# Antibody Fv variants against the CitB response regulatory domain

The target was the response regulatory domain of transcriptional regulatory protein CitB from Klebsiella pneumoniae.

Target sequence (residues cited without a prefix): TTLIVEDEPMLAEILVDNIKQFPQFDVIGIADKLESARKQLRLYQPQLILLDNFLPDGKGIDLIRHAVSTHYKGRIIFITADNHMETISEALRLGVFDYLIKPVHYQRLQHTLERFA

Starting Fv (heavy chain H: and light chain L:, each numbered sequentially): VH: EVQLVQSGAEVKKPGSSVKVSCKASGGTFSRYAYSWVRQAPGQGLEWMGAINLLLGSINYAQKFQGRVTITADESTSTAYMELSSLRSEDTAVYYCARLNFPTASIDYWGQGTLVTVSS VL: NFMLTQPHSVSESPGKTVTISCTRSSGSITDAYVQWYQQRPGSAPTTVIYEDNKRPSGVPDRFSGSIDSSSNSASLTISGLKTEDEADYYCQSAGNQPYELIFGGGTKLTVL

Modelled complex:
């Protein structure tokens, strides 16, 4: 099961459409802000989170910290326009599965999803 | 402006089935989830199930599993709920409702469809 | 799954303030957003509060929602009570299954 955390509805829909092309992946929810993402993480216990760093109520890196502190067992793919080395280093130190910089092309997403599976 | 318009009241005999329609207008039908909620006379609200058209999934309350079928027709922007093997305790007003599924909140309710089950 | 418990009825005079409670039986009230629905006799419900404390367009600001994690409850507060506020009120949160909605038992508000 997959949770998408993205505040722009059109981008979230594009991610859903791309993931649906992989039959082993099932999108169980979409969160448009951190508060909703924390609730859905607890509710659905997703195996995979696709996470944007910039959200209306904070940064996605804080969701990663929350997931670590609550012993989340799934994986996180960090998809963002943020290319600062400090953000990249922190995400990798916290154990994200992959870190992708926008704009994310389909082949790049396909590669990381195939590696996850 | 979103509106959910349901089919009219029905009187049914025990053991039969009912199919209630819910036509959505004023929005993009396929981007939302639609929930079915019933209310027996003098009673509270009871969730029956929902179809999420964006994610392509359906879930039913366990109480109704095996008796309820929820479908949708995207070409007519209409959701349907069919309840089979009707009993007198299924007498209720049946509501369709559009779910804002990121927050699990209902933003629009249909007007309700009274289904009366009597012998 | 959990239950949401509301008082069966509350009453208050016009112009006063009333608070309707919604207590969650297991897990935390903060695990999911709380919504509030108003249902006038013979009518479909309408949403008066979503996401704990937000009002849909057209809902007066005398309606407010709050969360009290120490009592594991949510509250709907109606100030400046009007006779048109006489209705049944239901709280609701997401349940443990996908798309599942858990409703409180409802509270009949009488304006005397």

All structures and binding effects were computed predictions, so experiments might show otherwise.

## 1. Candidate H:L55Q

H:L55, in CDR-H2, rested against V16, V27 and I30 of the target. Compared with the starting design, the first incumbent, H:L55Q was predicted to reduce affinity greatly.

The candidate could not be placed reliably on the target and was dropped. The three target side chains form a hydrophobic patch, where a polar amide would probably shed water without finding hydrogen-bond partners in return.

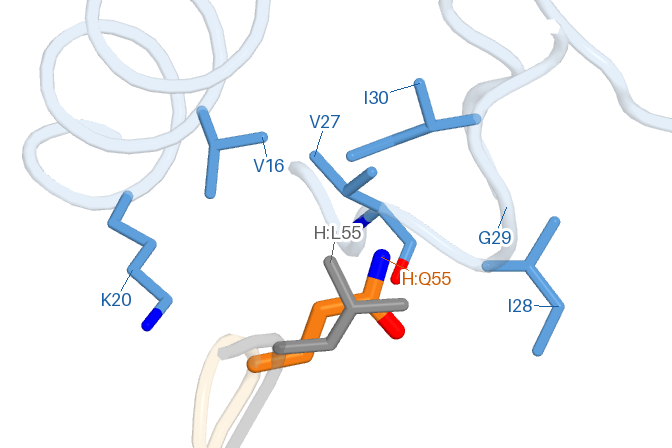
H:L55Q laid onto the earlier design's pose, with the old side chain in gray, the new one in orange and target residues, including V16, V27 and I30, in blue. Each close-up shows one of several predicted models, with close polar atoms joined by dashes; the description keeps to bonds found in a majority of the models.

## 2. Candidate L:A32E

L:A32, in CDR-L1, only grazed K39. Under L:A32E, interaction with the target was predicted to be disfavoured, and the incumbent stayed.

The glutamate lay against L43 and formed no salt bridge with K39, while neighbouring L:Y33 lost its packing against S36. A carboxylate beside a leucine is a poor match, and the longer side chain may also have disturbed the tyrosine.

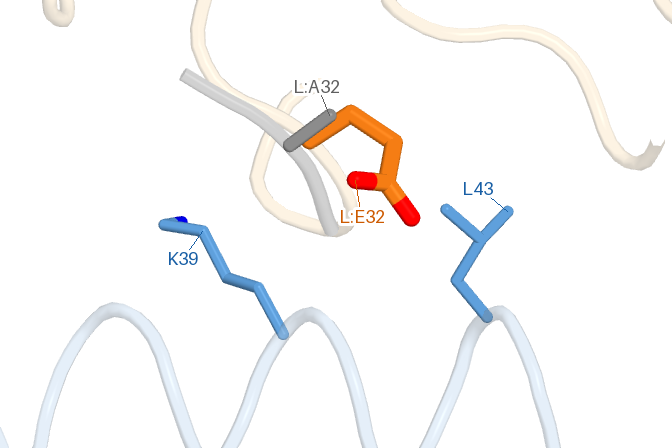
L:A32E with target residues K39 and L43.

## 3. Candidate H:T103S

H:T103, in CDR-H3, had no consistent contact with the target. H:T103S left the binder's predicted hold tighter, and this candidate became the incumbent.

The serine made no lasting contact either, so the contacts did not explain the gain. Removing the branching methyl group may have eased the conformation of the loop.

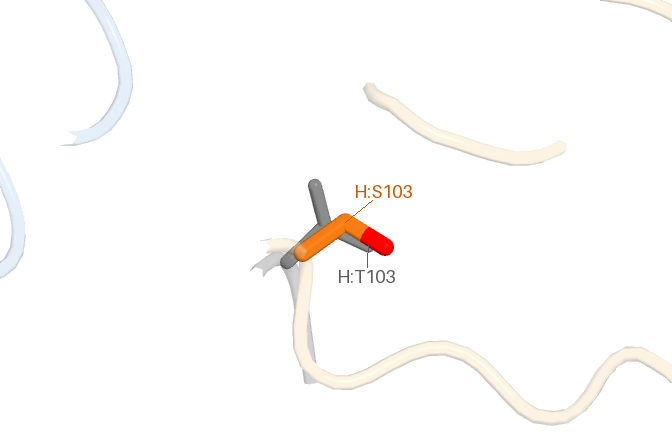
H:T103S, with no target residue near enough to be drawn.

## 4. Candidate H:F101R

H:F101, in CDR-H3, leaned against I30. The H:F101R complex was predicted to bind far less tightly than that of the incumbent, and the mutation was discarded.

No dependable binding geometry emerged. Arginine replaced a nonpolar ring with a charged group, which was probably ill suited to the hydrocarbon side chain of I30.

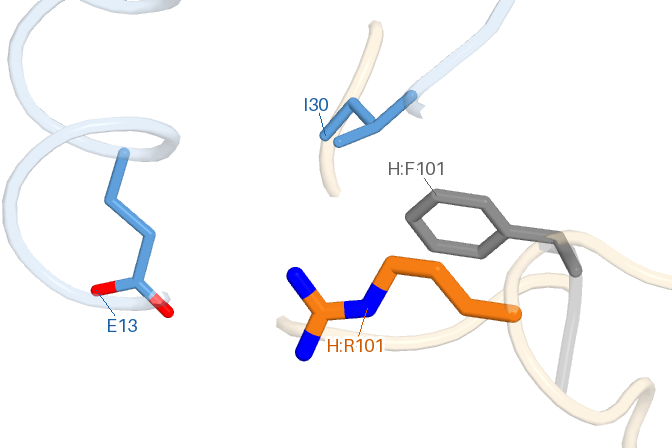
H:F101R with target residues E13 and I30.

## 5. Candidate L:G95I

L:G95, in CDR-L3, made marginal contact with L43. Introducing L:G95I sharply lowered predicted affinity, so the glycine was retained.

The modelled complex was too uncertain to assign contacts. A bulky, branched residue may not have fitted here, or the loop may have needed backbone angles that only glycine adopts easily.

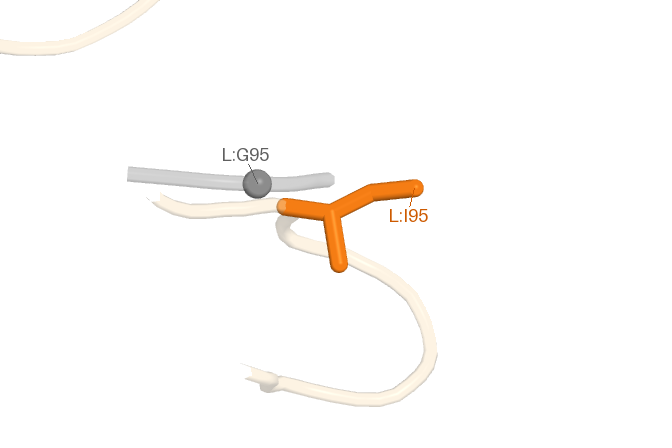
L:G95I, with no target residue within drawing range.

## 6. Candidate H:Y32H/H:F101M

H:Y32, in CDR-H1, had no persistent target contact, whereas H:F101 lay against I30. Compared with the incumbent, H:Y32H/H:F101M was predicted to enhance affinity, and both mutations were carried forward.

The histidine likewise did not engage the target, and the methionine only brushed I30 and Q40. Elsewhere, H:R31 gained a salt bridge with D17 and H:L54 gained packing against V16, while H:P102 lost its backbone hydrogen bond to Q40. The benefit may have come from a small resettling of the heavy-chain loops, but neither mutation could be credited alone. Unlike arginine, methionine kept position H:101 nonpolar, which plausibly made it acceptable.

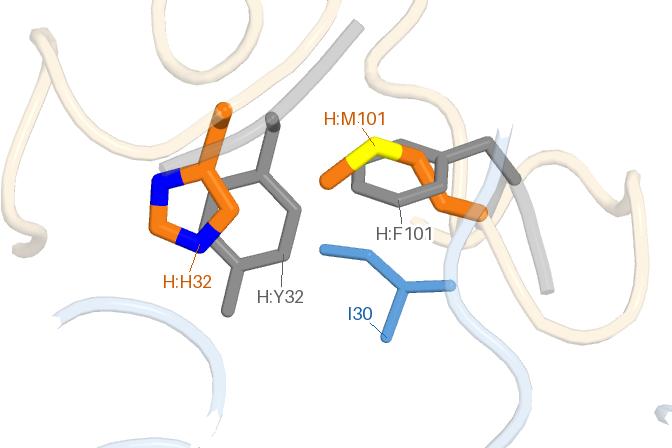
H:Y32H/H:F101M with target residue I30.

## 7. Candidate H:P102R

H:P102, in CDR-H3, sat against D32 and made a backbone hydrogen bond to S36. Under H:P102R, the interaction was predicted to be strongly disfavoured, and the incumbent stood.

The candidate had no trustworthy placement on the target. Although D32 offered an opposite charge, the compact, rigid proline probably shaped the loop and fitted a space that arginine could not.

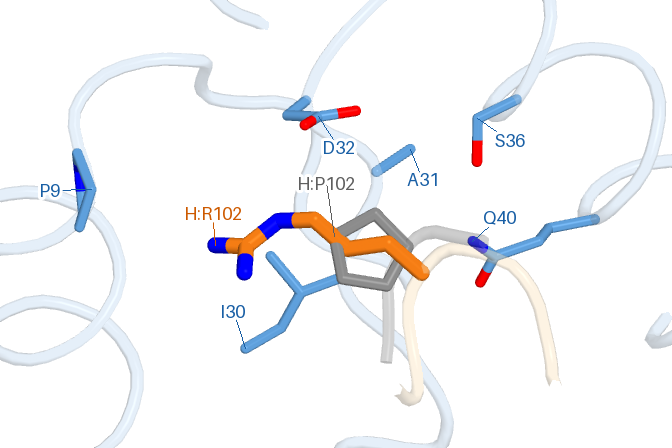
H:P102R with target residues including I30, D32, S36 and Q40.

## 8. Candidate L:Y33R

L:Y33, in CDR-L1, lay across the helical residues E35, S36 and K39 and hydrogen-bonded to the backbone of S36. L:Y33R left the predicted hold much looser and was rejected.

New contacts could not be established with confidence. The flat ring likely covered this helix in a way a flexible chain could not, and K39 may have repelled the added positive charge.

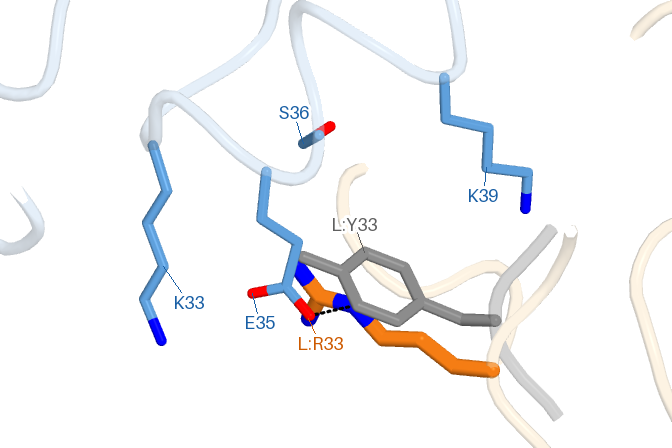
L:Y33R with target residues K33, E35, S36 and K39.

## 9. Candidate L:Y33K

L:Y33K replaced the same tyrosine, which covered E35, S36 and K39, with lysine. The complex was predicted to bind far less tightly than that of the incumbent, which was kept.

Again, no reliable arrangement was found. The two basic substitutions together suggested that a possible pairing with E35 could not make up for the lost ring.

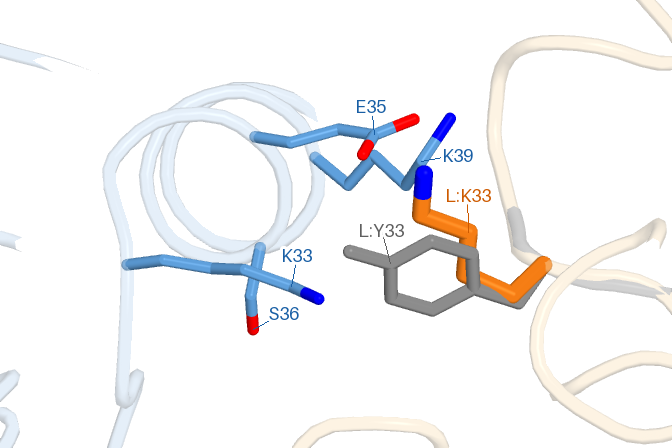
L:Y33K laid onto the earlier design's pose, with target residues K33, E35, S36 and K39.

## 10. Candidate H:L53D/L:Y33W

H:L53, in CDR-H2, just reached K20, while L:Y33 made the helix contacts described above. Introducing H:L53D/L:Y33W lowered predicted affinity, and neither mutation was kept.

The aspartate found no stable partner on the target. The tryptophan covered K33, E35, S36 and K39 and hydrogen-bonded to E35 instead of the S36 backbone. Two like-charge approaches, L:E51 to D32 and L:D52 to E35, also disappeared, so the contacts offered no clear explanation for the decline. The loss was milder than with arginine or lysine, consistent with an aromatic preference at L:33, but it could not be apportioned between the two mutations.

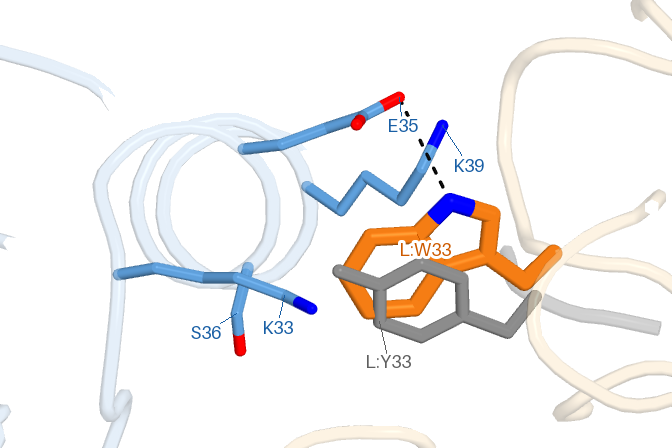
L:Y33W with target residues K33, E35, S36 and K39.

## 11. Candidate H:A104I

H:A104, in CDR-H3, made no sustained contact with the target. Compared with the incumbent, H:A104I was predicted to enhance affinity, and it was adopted.

The isoleucine reached Q40 and Y44. In addition, H:L55 gained packing against I30, L:Y99 gained a backbone hydrogen bond to Y44, and the backbone hydrogen bond of H:P102 moved from S36 to Q40. The larger hydrophobic side chain probably filled space that alanine had left empty beside the helix.

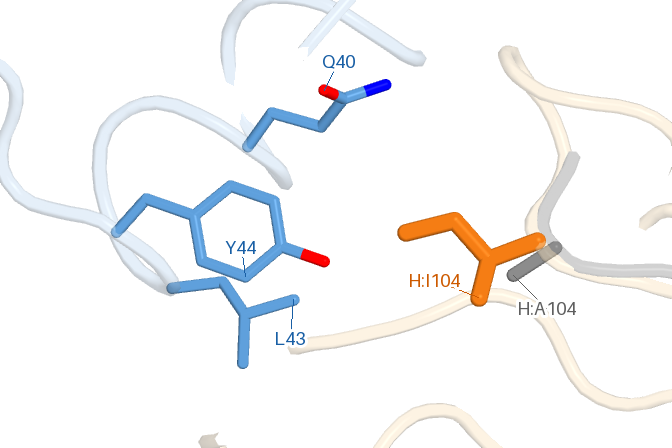
H:A104I with target residues Q40, L43 and Y44.

## 12. Candidate L:Y99S

L:Y99, in CDR-L3, made a backbone hydrogen bond to Y44. Under L:Y99S, the interaction was predicted to be essentially unaffected, and the incumbent remained.

The serine kept only a glancing contact with Y44. Neither the ring nor the hydrogen bond appeared to contribute much at this position.

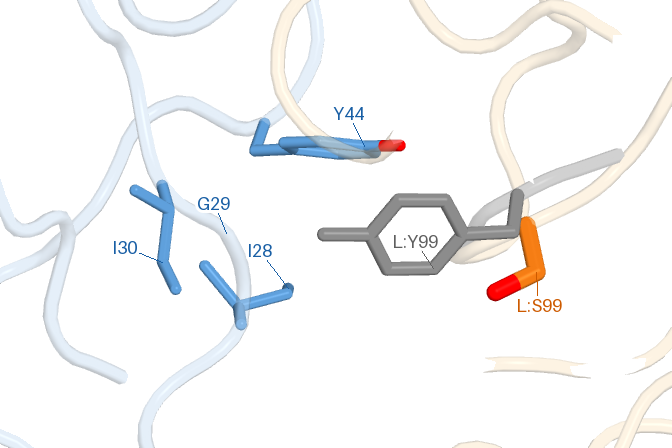
L:Y99S with target residues I28, G29, I30 and Y44.

## 13. Candidate L:D52R

L:D52, in CDR-L2, lay close to the like-charged E35. L:D52R left the predicted hold far looser and was not retained.

The arginine formed a salt bridge with E35 but also came near the positive K39. H:P102 regained its backbone hydrogen bond to S36, and L:Y99 lost its bond to Y44. On this surface of mixed charge, the reversal apparently traded one repulsion for another, although the contacts did not fully account for so large a loss.

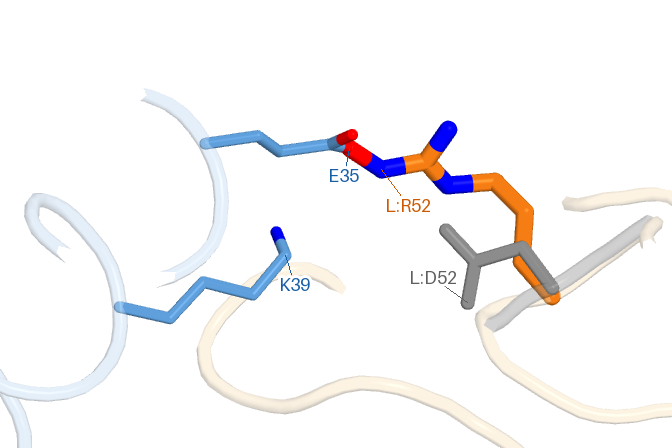
L:D52R with target residues E35 and K39.

## 14. Candidate H:L54G

H:L54, in CDR-H2, nestled against E13 and V16 and made a backbone hydrogen bond to K20. The H:L54G complex was predicted to bind less tightly than that of the incumbent, so the leucine stayed.

Glycine preserved the bond to K20 but gave up the side-chain packing. The contacts of L:P98 with I28 and of L:Y99 with Y44 were also lost, suggesting that the leucine helped to seat the whole Fv.

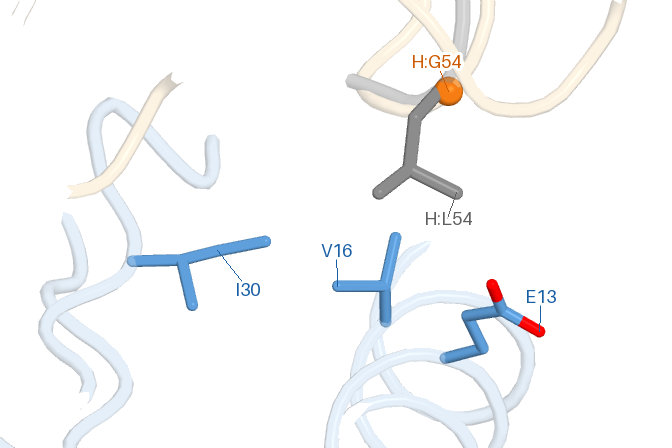
H:L54G with target residues E13, V16 and I30.

## Final design and target preferences

The best design was candidate 11, which carried H:Y32H/H:F101M/H:T103S/H:A104I and an unchanged light chain. It was predicted to bind far better than the starting Fv.

Final sequence: VH: EVQLVQSGAEVKKPGSSVKVSCKASGGTFSRHAYSWVRQAPGQGLEWMGAINLLLGSINYAQKFQGRVTITADESTSTAYMELSSLRSEDTAVYYCARLNMPSISIDYWGQGTLVTVSS VL: NFMLTQPHSVSESPGKTVTISCTRSSGSITDAYVQWYQQRPGSAPTTVIYEDNKRPSGVPDRFSGSIDSSSNSASLTISGLKTEDEADYYCQSAGNQPYELIFGGGTKLTVL

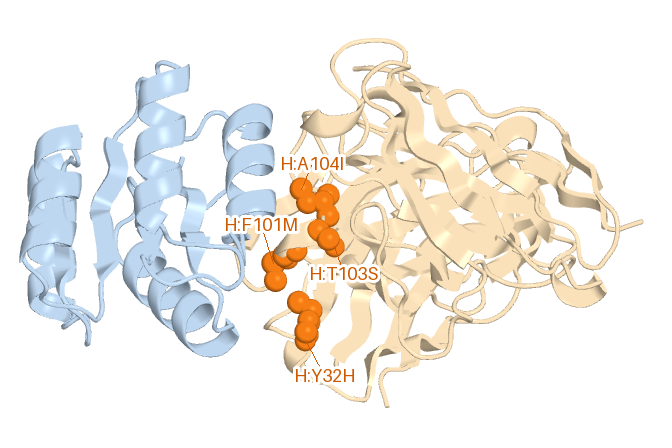
The whole final complex, with the target in pale blue, the binder in pale orange and the side chains that differ from the start as orange spheres.

The predictions favoured nonpolar heavy-chain side chains: leucine at H:55 against V16, V27 and I30, leucine at H:54 against E13 and V16, and isoleucine at H:104 against Q40 and Y44. They also favoured tyrosine at L:33 over E35, S36 and K39, and, possibly for loop shape, proline at H:102, serine at H:103 and glycine at L:95. Methionine at H:101 was favoured in combination with histidine at H:32. Salt bridges from H:R31 to D17, L:D31 to R42 and L:E51 to K33 were present in the final model but were not tested by mutation.

The predictions disfavoured a polar residue on the hydrophobic patch, removal of the H:54 side chain and bulk at L:95. They also disfavoured every newly introduced charged side chain, even where the target offered an opposite charge nearby.